Redesigning a minibinder against UPF0175

The target is the protein UPF0175, or possibly one domain of it. The site lies in the C-terminal part of the chain shown, where helical stretches flank a loop, and the binder is a helical minibinder of 89 residues.

Target sequence: MQSLIIEIPQEIVSQIKLPPKRAKQMIMEELVIRLYQQGIITSAQGSRLLSMDKPRFERFLAENEIPIHGEPDEVDIDIKNMEEIINGTINT

Starting binder: SLRKFIKEAKEVVREQFGENEELDDQLTRIIQRLYGLAKKAKSDSSEKREARLEEYEAKLERLGEALSKELSEVIEKQGRKAYIEAVEN

Folding the sequences together gives this model.
């Protein structure tokens, strides 16, 4: 399957009051958010599409009010990892 | 909202443990997952929703214990608000 190319009509593009580079970035960001929410792409795929590392992508999702997919036991793992960070800070 | 919950939790954590990007990122991830769990509850039956609320509150309690007793009040308040918003929207 080849890459998809989408042409947005000129009359619509002219209504986007942003420089072209920022308009393309905005469109890509909205697409990635939608695909992630729908479960079509992973966070790894979304972060690569936006040229972000994982923590930056997660902050991007948070700024847009998008939850991270996961199960309850993953919360426990994350809290344990946070405890280790805190303990390491105290010991240093 | 998710942003408000994250912002307030980070402010308290930074006051207590200082600036730490790794800690900020981990806290953000935890809160985003909790918000995701609350969002899942919206589609549940009332019995499943009640069980998920208990699980959610247990995770909030655990998060507060991992940080500090002062932060647990902020987390419980903001976490309950986030749960209600997620279930009702």
């Amino acid at each position: 399957m080849q890459s998809l190319i989408i042409e947005i009509p000129q009359e619509i593009v002219s209504q986007i009051k942003l420089p072209p580079k920022r308009a393309k970035q905005m469109i890509m960001e909205e697409l990635v958010i939608r695909l992630y929410q729908q479960g079509i792409i992973t966070s790894a795929q979304g972060s690569r599409l936006l040229s972000m590392d994982k923590p930056r992508f997660e902050r991007f999702l948070a700024e847009n009010e998008i939850p991270i997919h996961g199960e309850p036991d993953e919360v426990d793992i994350d809290i344990k990892n946070m405890e280790e960070i805190i303990n390491g800070t105290i010991n240093t | 909202s998710l942003r408000k919950f994250i912002k307030e939790a980070k402010e308290v954590v930074r006051e207590q443990f200082g600036e730490n990007e790794e800690l900020d990122d981990q806290l953000t991830r935890i809160i985003q997952r909790l918000y995701g769990l609350a969002k899942k509850a919206k589609s549940d039956s009332s019995e499943k929703r009640e069980a998920r609320l208990e699980e959610y509150e247990a995770k909030l309690e655990r998060l507060g214990e991992a940080l500090s007793k002062e932060l647990s009040e902020v987390i419980e308040k903001q976490g309950r608000k986030a749960y209600i918003e997620a279930v009702e929207n």

All structures and effects on binding here are model predictions, so experiments might show something different. Each step makes two swaps in the binder and is compared with the baseline, the best design up to that point.

1. Q: What do T28Y and R33T, both in the binder's second helix, do? A: Predicted affinity is far lower. R33 forms salt bridges with target E74 and D78 and hydrogen-bonds to the backbone of target H69. Short, uncharged T33 loses these bonds and only rests against target G70 and V75. T28 just grazes target A62, and Y28 finds no lasting partner, so losing the arginine is the likelier cause.

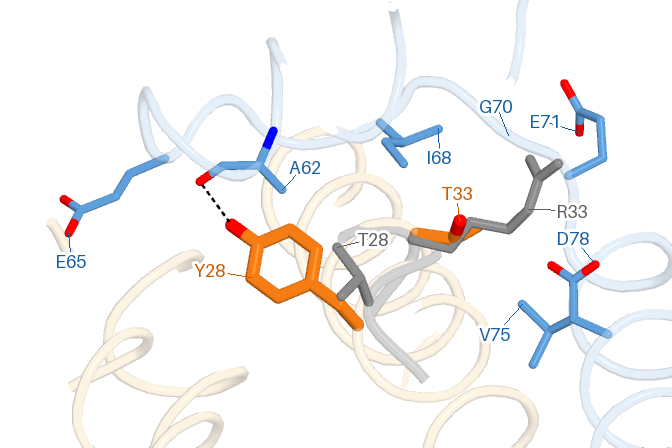
R33T and T28Y near target A62, I68, G70, V75 and D78, with old side chains gray, new ones orange and target residues blue. Each close-up shows one of several predicted models, with close polar atoms joined by dashes; only those that persist from model to model count as bonds in the text.

2. Q: How does the design fare with E22D in the second helix and L67I just past the third? A: It is about level by the score, and the baseline stays. D22 lies against target I85 as E22 does, while I67 loosens the leucine's contact with target M82. Both swaps preserve the side chain's character, which may be why they are tolerated.

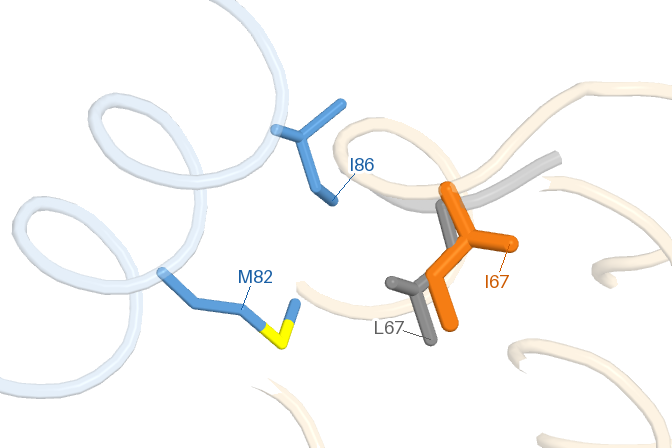
L67I beside target M82 and I86.

3. Q: What follows from R3N in the first helix and R62W in the third? A: The variant underperforms in silico. Binder R3 loses its salt bridge to target E65, and binder R62 its bridge to target E83. W62 spreads across target D76, I79, K80 and E83 and hydrogen-bonds to the last. That broader contact apparently cannot repay two lost positive charges on an acidic surface.

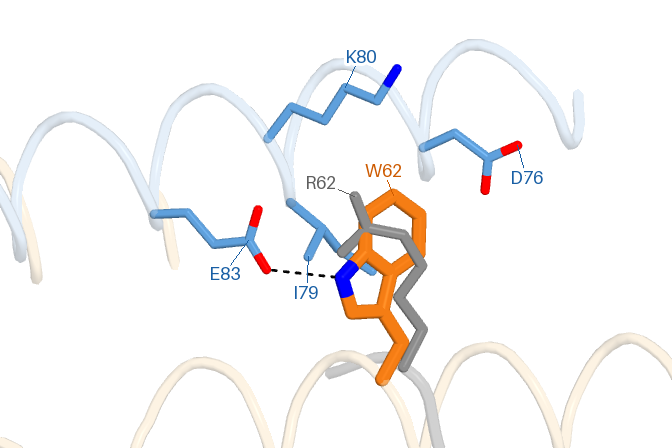
R62W with target D76, I79, K80 and E83.

4. Q: And L23I with R33N, both in the second helix? A: This is a poorer predicted binder. I23 keeps the leucine's contacts with target M82, I85 and I86. N33 still meets target I68 and V75, but the bridges to target E74 and D78 vanish. As in step 1, a polar side chain seems no substitute for a long, positive one.

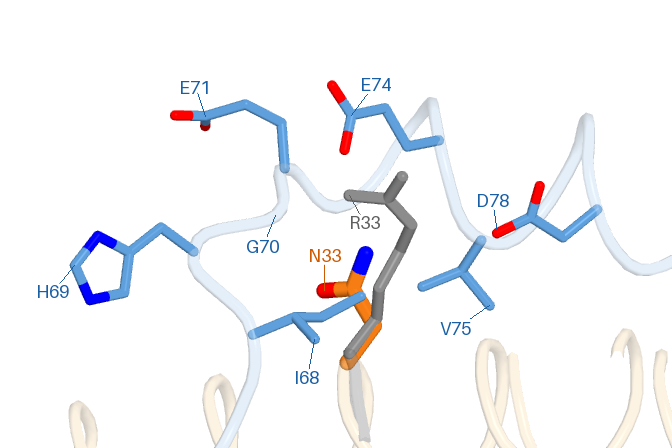
R33N among target I68, H69, E74, V75 and D78.

5. Q: What about N20Q, in the loop before the second helix, with I30Y in that helix? A: The modelled interface deteriorates. Q20 preserves the hydrogen bond to target T89, and Y30 adds target V75 to the isoleucine's partners, target D78, I79 and M82. Binder Q26 shifts its hydrogen bond from the backbone of target D78 to target N81. The ring may crowd its neighbours, but the contacts give no clear explanation.

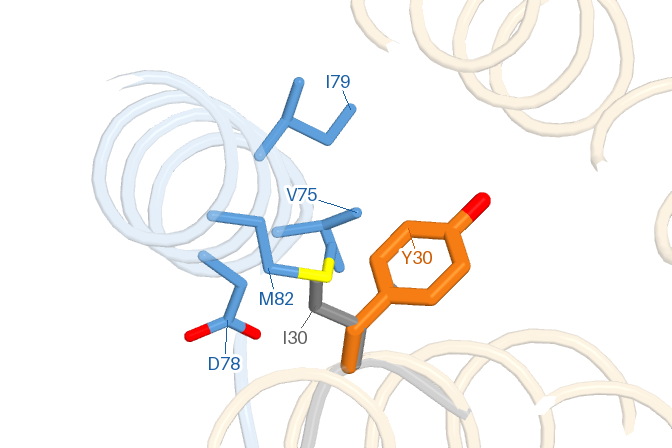
I30Y against target V75, D78, I79 and M82.

6. Q: What happens with E22Q and R33I in the second helix? A: The result is far inferior by the score. The model cannot place the binder reliably, so new contacts are unknown. E22 only leans on target I85, whereas R33 bridges target E74 and D78. Isoleucine cannot pair with either acid, which makes it the stronger suspect.

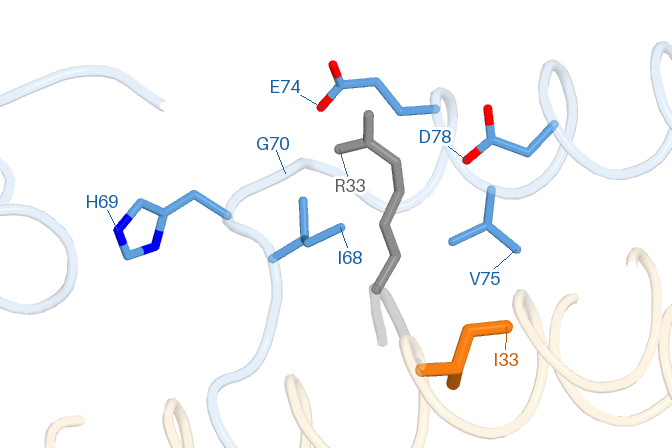
R33I laid onto the earlier design's pose, near target H69, E74, V75 and D78.

7. Q: How do Q32D in the second helix and E55Q in the third compare with the baseline? A: Predicted affinity is essentially unchanged, and neither swap is kept. Q32 hydrogen-bonds to the backbones of target E58 and I66. D32 gives those up but bonds to the backbone of target I68 and meets target P67. Q55 stays against target P72. The glutamine's particular bonds at binder position 32 therefore look replaceable.

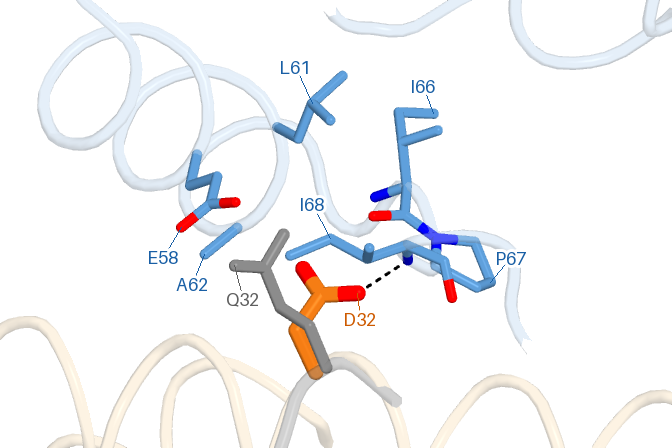
Q32D near target E58, A62, I66, P67 and I68.

8. Q: What comes of K59F in the third helix and L67F just beyond it? A: The design is inferior by the score. Binder F59 touches target P72, V75 and D76 as the lysine does, but cannot form its salt bridge with D76. Binder F67 adds target I86 to its contact with target M82. The lost charge pair plausibly outweighs the extra nonpolar contact.

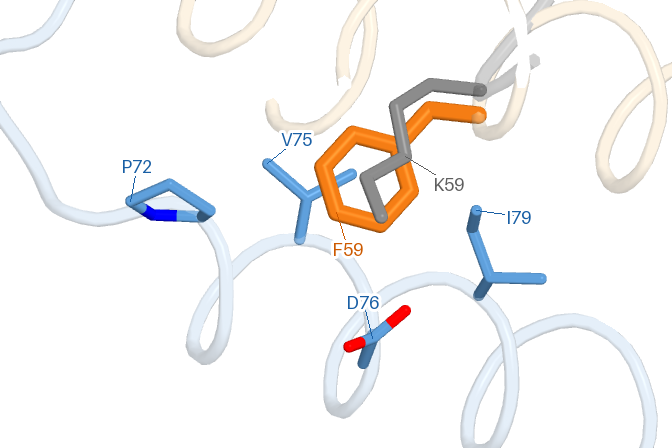
K59F with target P72, V75, D76 and I79.

9. Q: What is the effect of the third-helix neighbours R62Y and L63K? A: Predicted affinity is lower. Binder R62 bridges to target E83 and lies along target I79, while binder L63 covers target I79 and M82. Neither replacement keeps a consistent contact. A lysine charge probably suits that greasy patch poorly, although the tyrosine also costs a salt bridge.

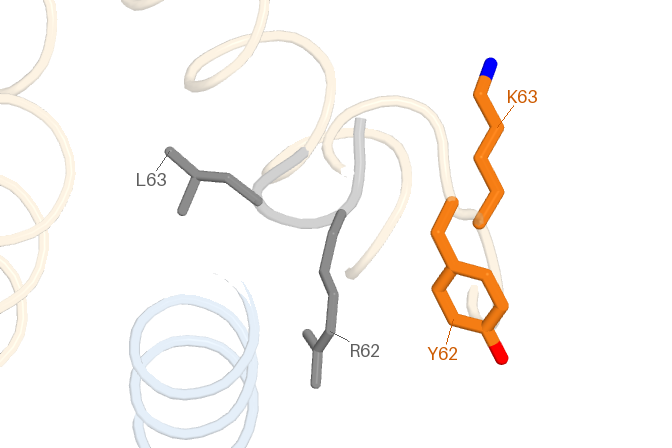
R62Y and L63K, with the old binder laid onto the new pose and no target residue near enough to draw.

10. Q: Where do R29Q and L37W, both in the second helix, leave the design? A: It underperforms badly in silico, and no dependable complex emerges. R29 bridges to target E58 and rests on target D78, despite the like charge of nearby target K54. L37 sits against target P72. Either the lost charge or the bulk of tryptophan could be responsible.

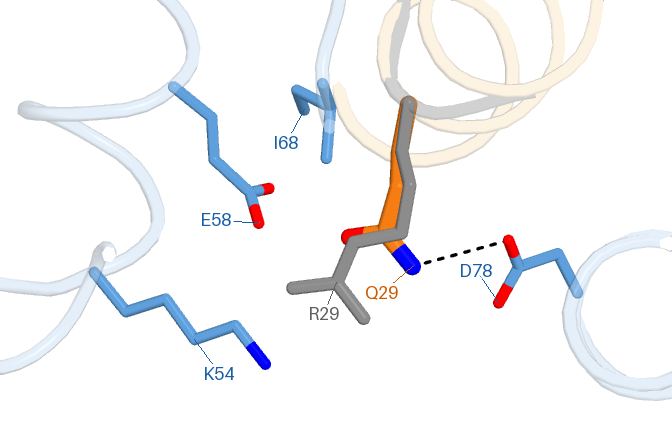
R29Q near target K54, E58, I68 and D78.

11. Q: What if R29E in the second helix is paired with L63E in the third? A: The variant is a much poorer predicted binder, with its placement left uncertain. In the baseline's arrangement, binder E29 would face the acids E58 and D78 of the target, and binder E63 would put a charge against target I79 and M82. Repulsion and the cost of burying a charge may both contribute.

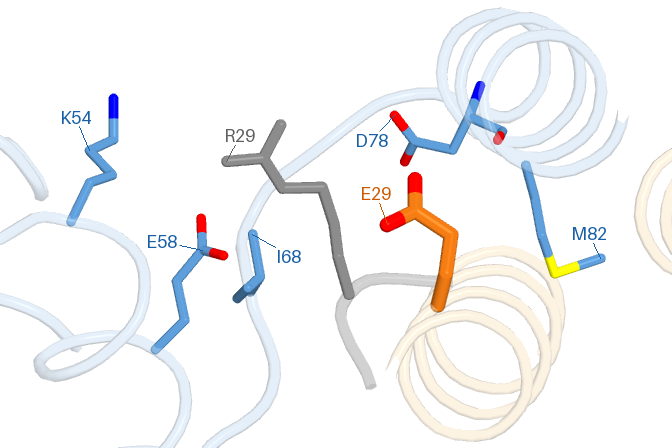
R29E laid onto the earlier design's pose, near target K54, E58, I68 and D78.

12. Q: What do Q32L and L37M in the second helix bring? A: The modelled interface improves, and this design becomes the baseline. L32 drops the glutamine's bonds to target E58 and I66 and nestles among target L61, A62 and I68, keeping the backbone-to-backbone bond with I68. M37 retains the contact with target P72. A better match to nonpolar surroundings at binder position 32 is a reasonable inference, though the methionine may share the credit.

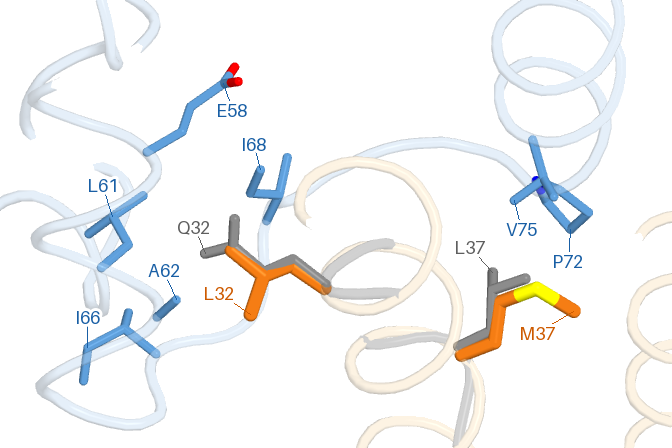
Q32L and L37M with target L61, A62, I68 and P72.

13. Q: How does the design respond to L32Q in the second helix and A66I in the third? A: It is inferior by the score. Q32 regains its bonds to the backbones of target E58 and I66 but loses target L61 and the backbone-to-backbone bond with target I68. Binder I66 reaches target M82 as well as the alanine's partner, target E83. The result fits a preference for leucine at binder position 32, without clearing the isoleucine of blame.

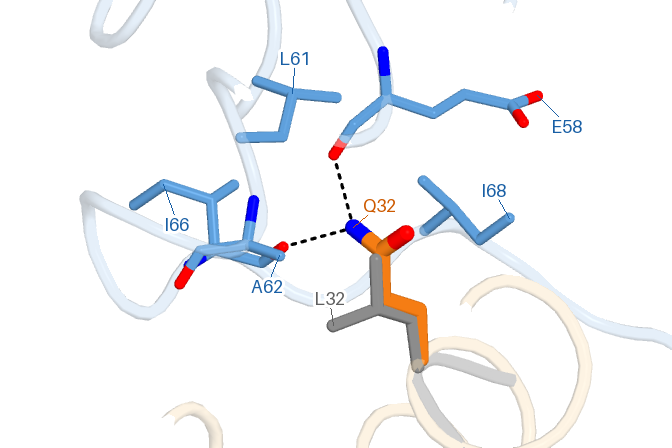
L32Q among target E58, L61, A62, I66 and I68.

14. Q: What about Q26L and K39E in the second helix? A: Predicted affinity is lower. Q26 hydrogen-bonds to the backbone of target D78 and lies against target M82 and I85. L26 meets target N81 and M82 but loses the bond and the I85 contact. Binder position 39 only brushes target P67 either way, so the leucine is the more visible cause, although added negative charge could also matter.

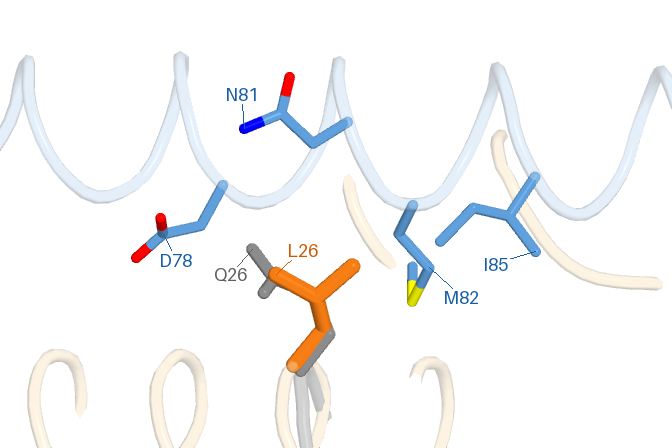
Q26L beside target D78, N81, M82 and I85.

15. Q: What results from the adjacent second-helix swaps R33E and L34F? A: The design is a far poorer predicted binder, and the model settles on no trustworthy arrangement. E33 would put an acid where arginine pairs with target E74 and D78, and F34 would add bulk where leucine meets target V75. Charge reversal is the likelier culprit, since every variant lacking R33 fares poorly.

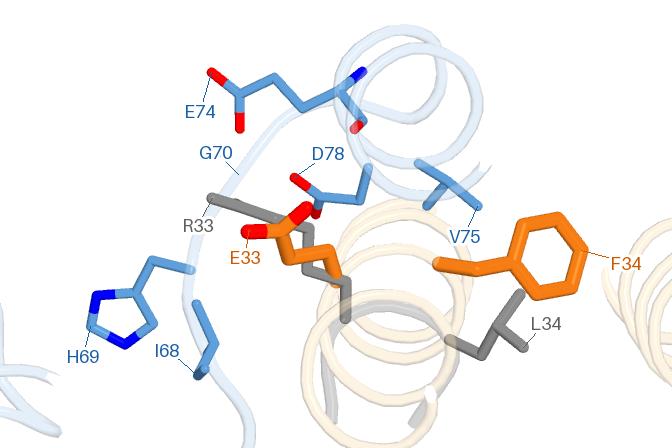
R33E and L34F laid onto the earlier design's pose, near target I68, E74, V75 and D78.

16. Q: How do E22W in the second helix and E55Q in the third perform? A: They underperform in silico. W22 extends from target I85 to target N81 and M82, while binder L23 loses I85 and binder Q26 loses its bond to target D78. Q55 keeps target P72, as in the neutral step 7. This suggests that the large ring disturbs useful neighbours.

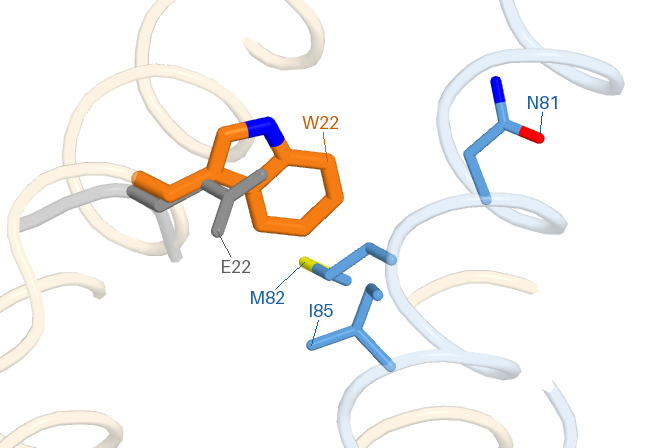
E22W against target N81, M82 and I85.

17. Q: What is the outcome of L27V in the second helix and A66L in the third? A: The design is superior by the score and takes over as the baseline. V27 makes firm contact with target M82, which L27 only skims. Binder L66 adds target M82 and I86 to the alanine's contact with target E83, and binder V13 now meets M82 too. Closer nonpolar packing around that methionine probably outweighs the lost bond between binder N20 and target T89, though neither swap is tested alone.

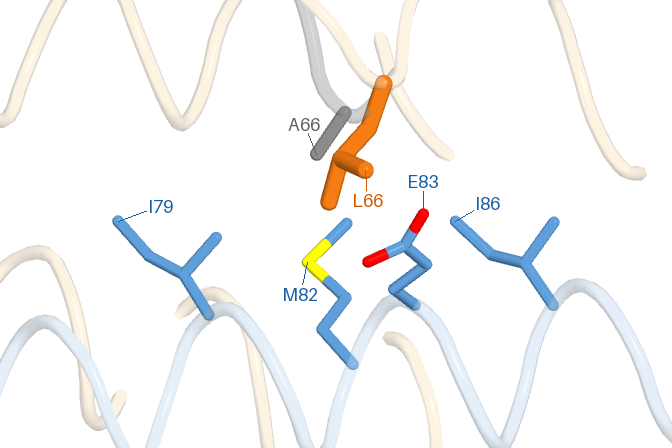
A66L with target I79, M82, E83 and I86.

18. Q: What happens when Q26L in the second helix joins K59S in the third? A: The modelled interface deteriorates sharply. L26 again loses the bond to the backbone of target D78. Binder S59 hardly reaches target V75, D76 and I79, giving up both the lysine's packing and its salt bridge to D76. The drop exceeds that in step 14, hinting that binder K59 matters, although the baselines differ.

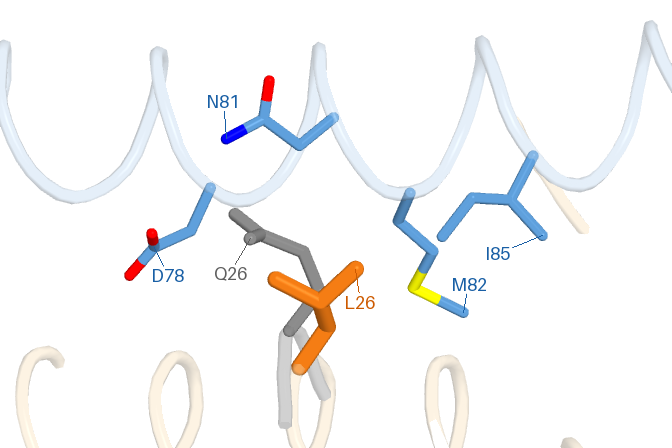
Q26L near target D78, N81, M82 and I85.

The best design overall comes from step 17. It carries L27V, Q32L, L37M and A66L, far outperforms the starting binder in silico, and has a confidently predicted interface.

Final binder: SLRKFIKEAKEVVREQFGENEELDDQVTRIILRLYGMAKKAKSDSSEKREARLEEYEAKLERLGELLSKELSEVIEKQGRKAYIEAVEN

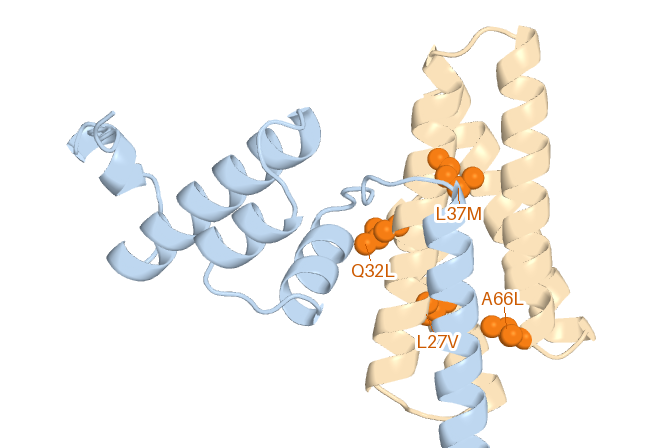
The whole final complex, with the target pale blue, the binder pale orange and side chains that differ from the start as orange spheres.

Against this target, the predictions favor long, positive side chains facing the acids. Binder R33 at target E74 and D78 has the strongest support, followed by R29 at target E58 and D78 and K59 at target D76. Binder R3 and R62 also appear worth keeping. The nonpolar patches favor moderately sized aliphatic residues: binder L32 by target A62 and I68, M37 at target P72, and L23, V27, I30, L63 and L66 along the face formed by target I79, M82, I85 and I86. Binder Q26 seems best left polar, so that it can bond to the backbone of target D78.

The predictions disfavor neutralizing or reversing those positive charges, or placing a charge at binder position 63. Every variant that introduces an aromatic ring also does worse, even when it touches more of the target. Because swaps come in pairs, these preferences remain inferences, firmest where several variants agree.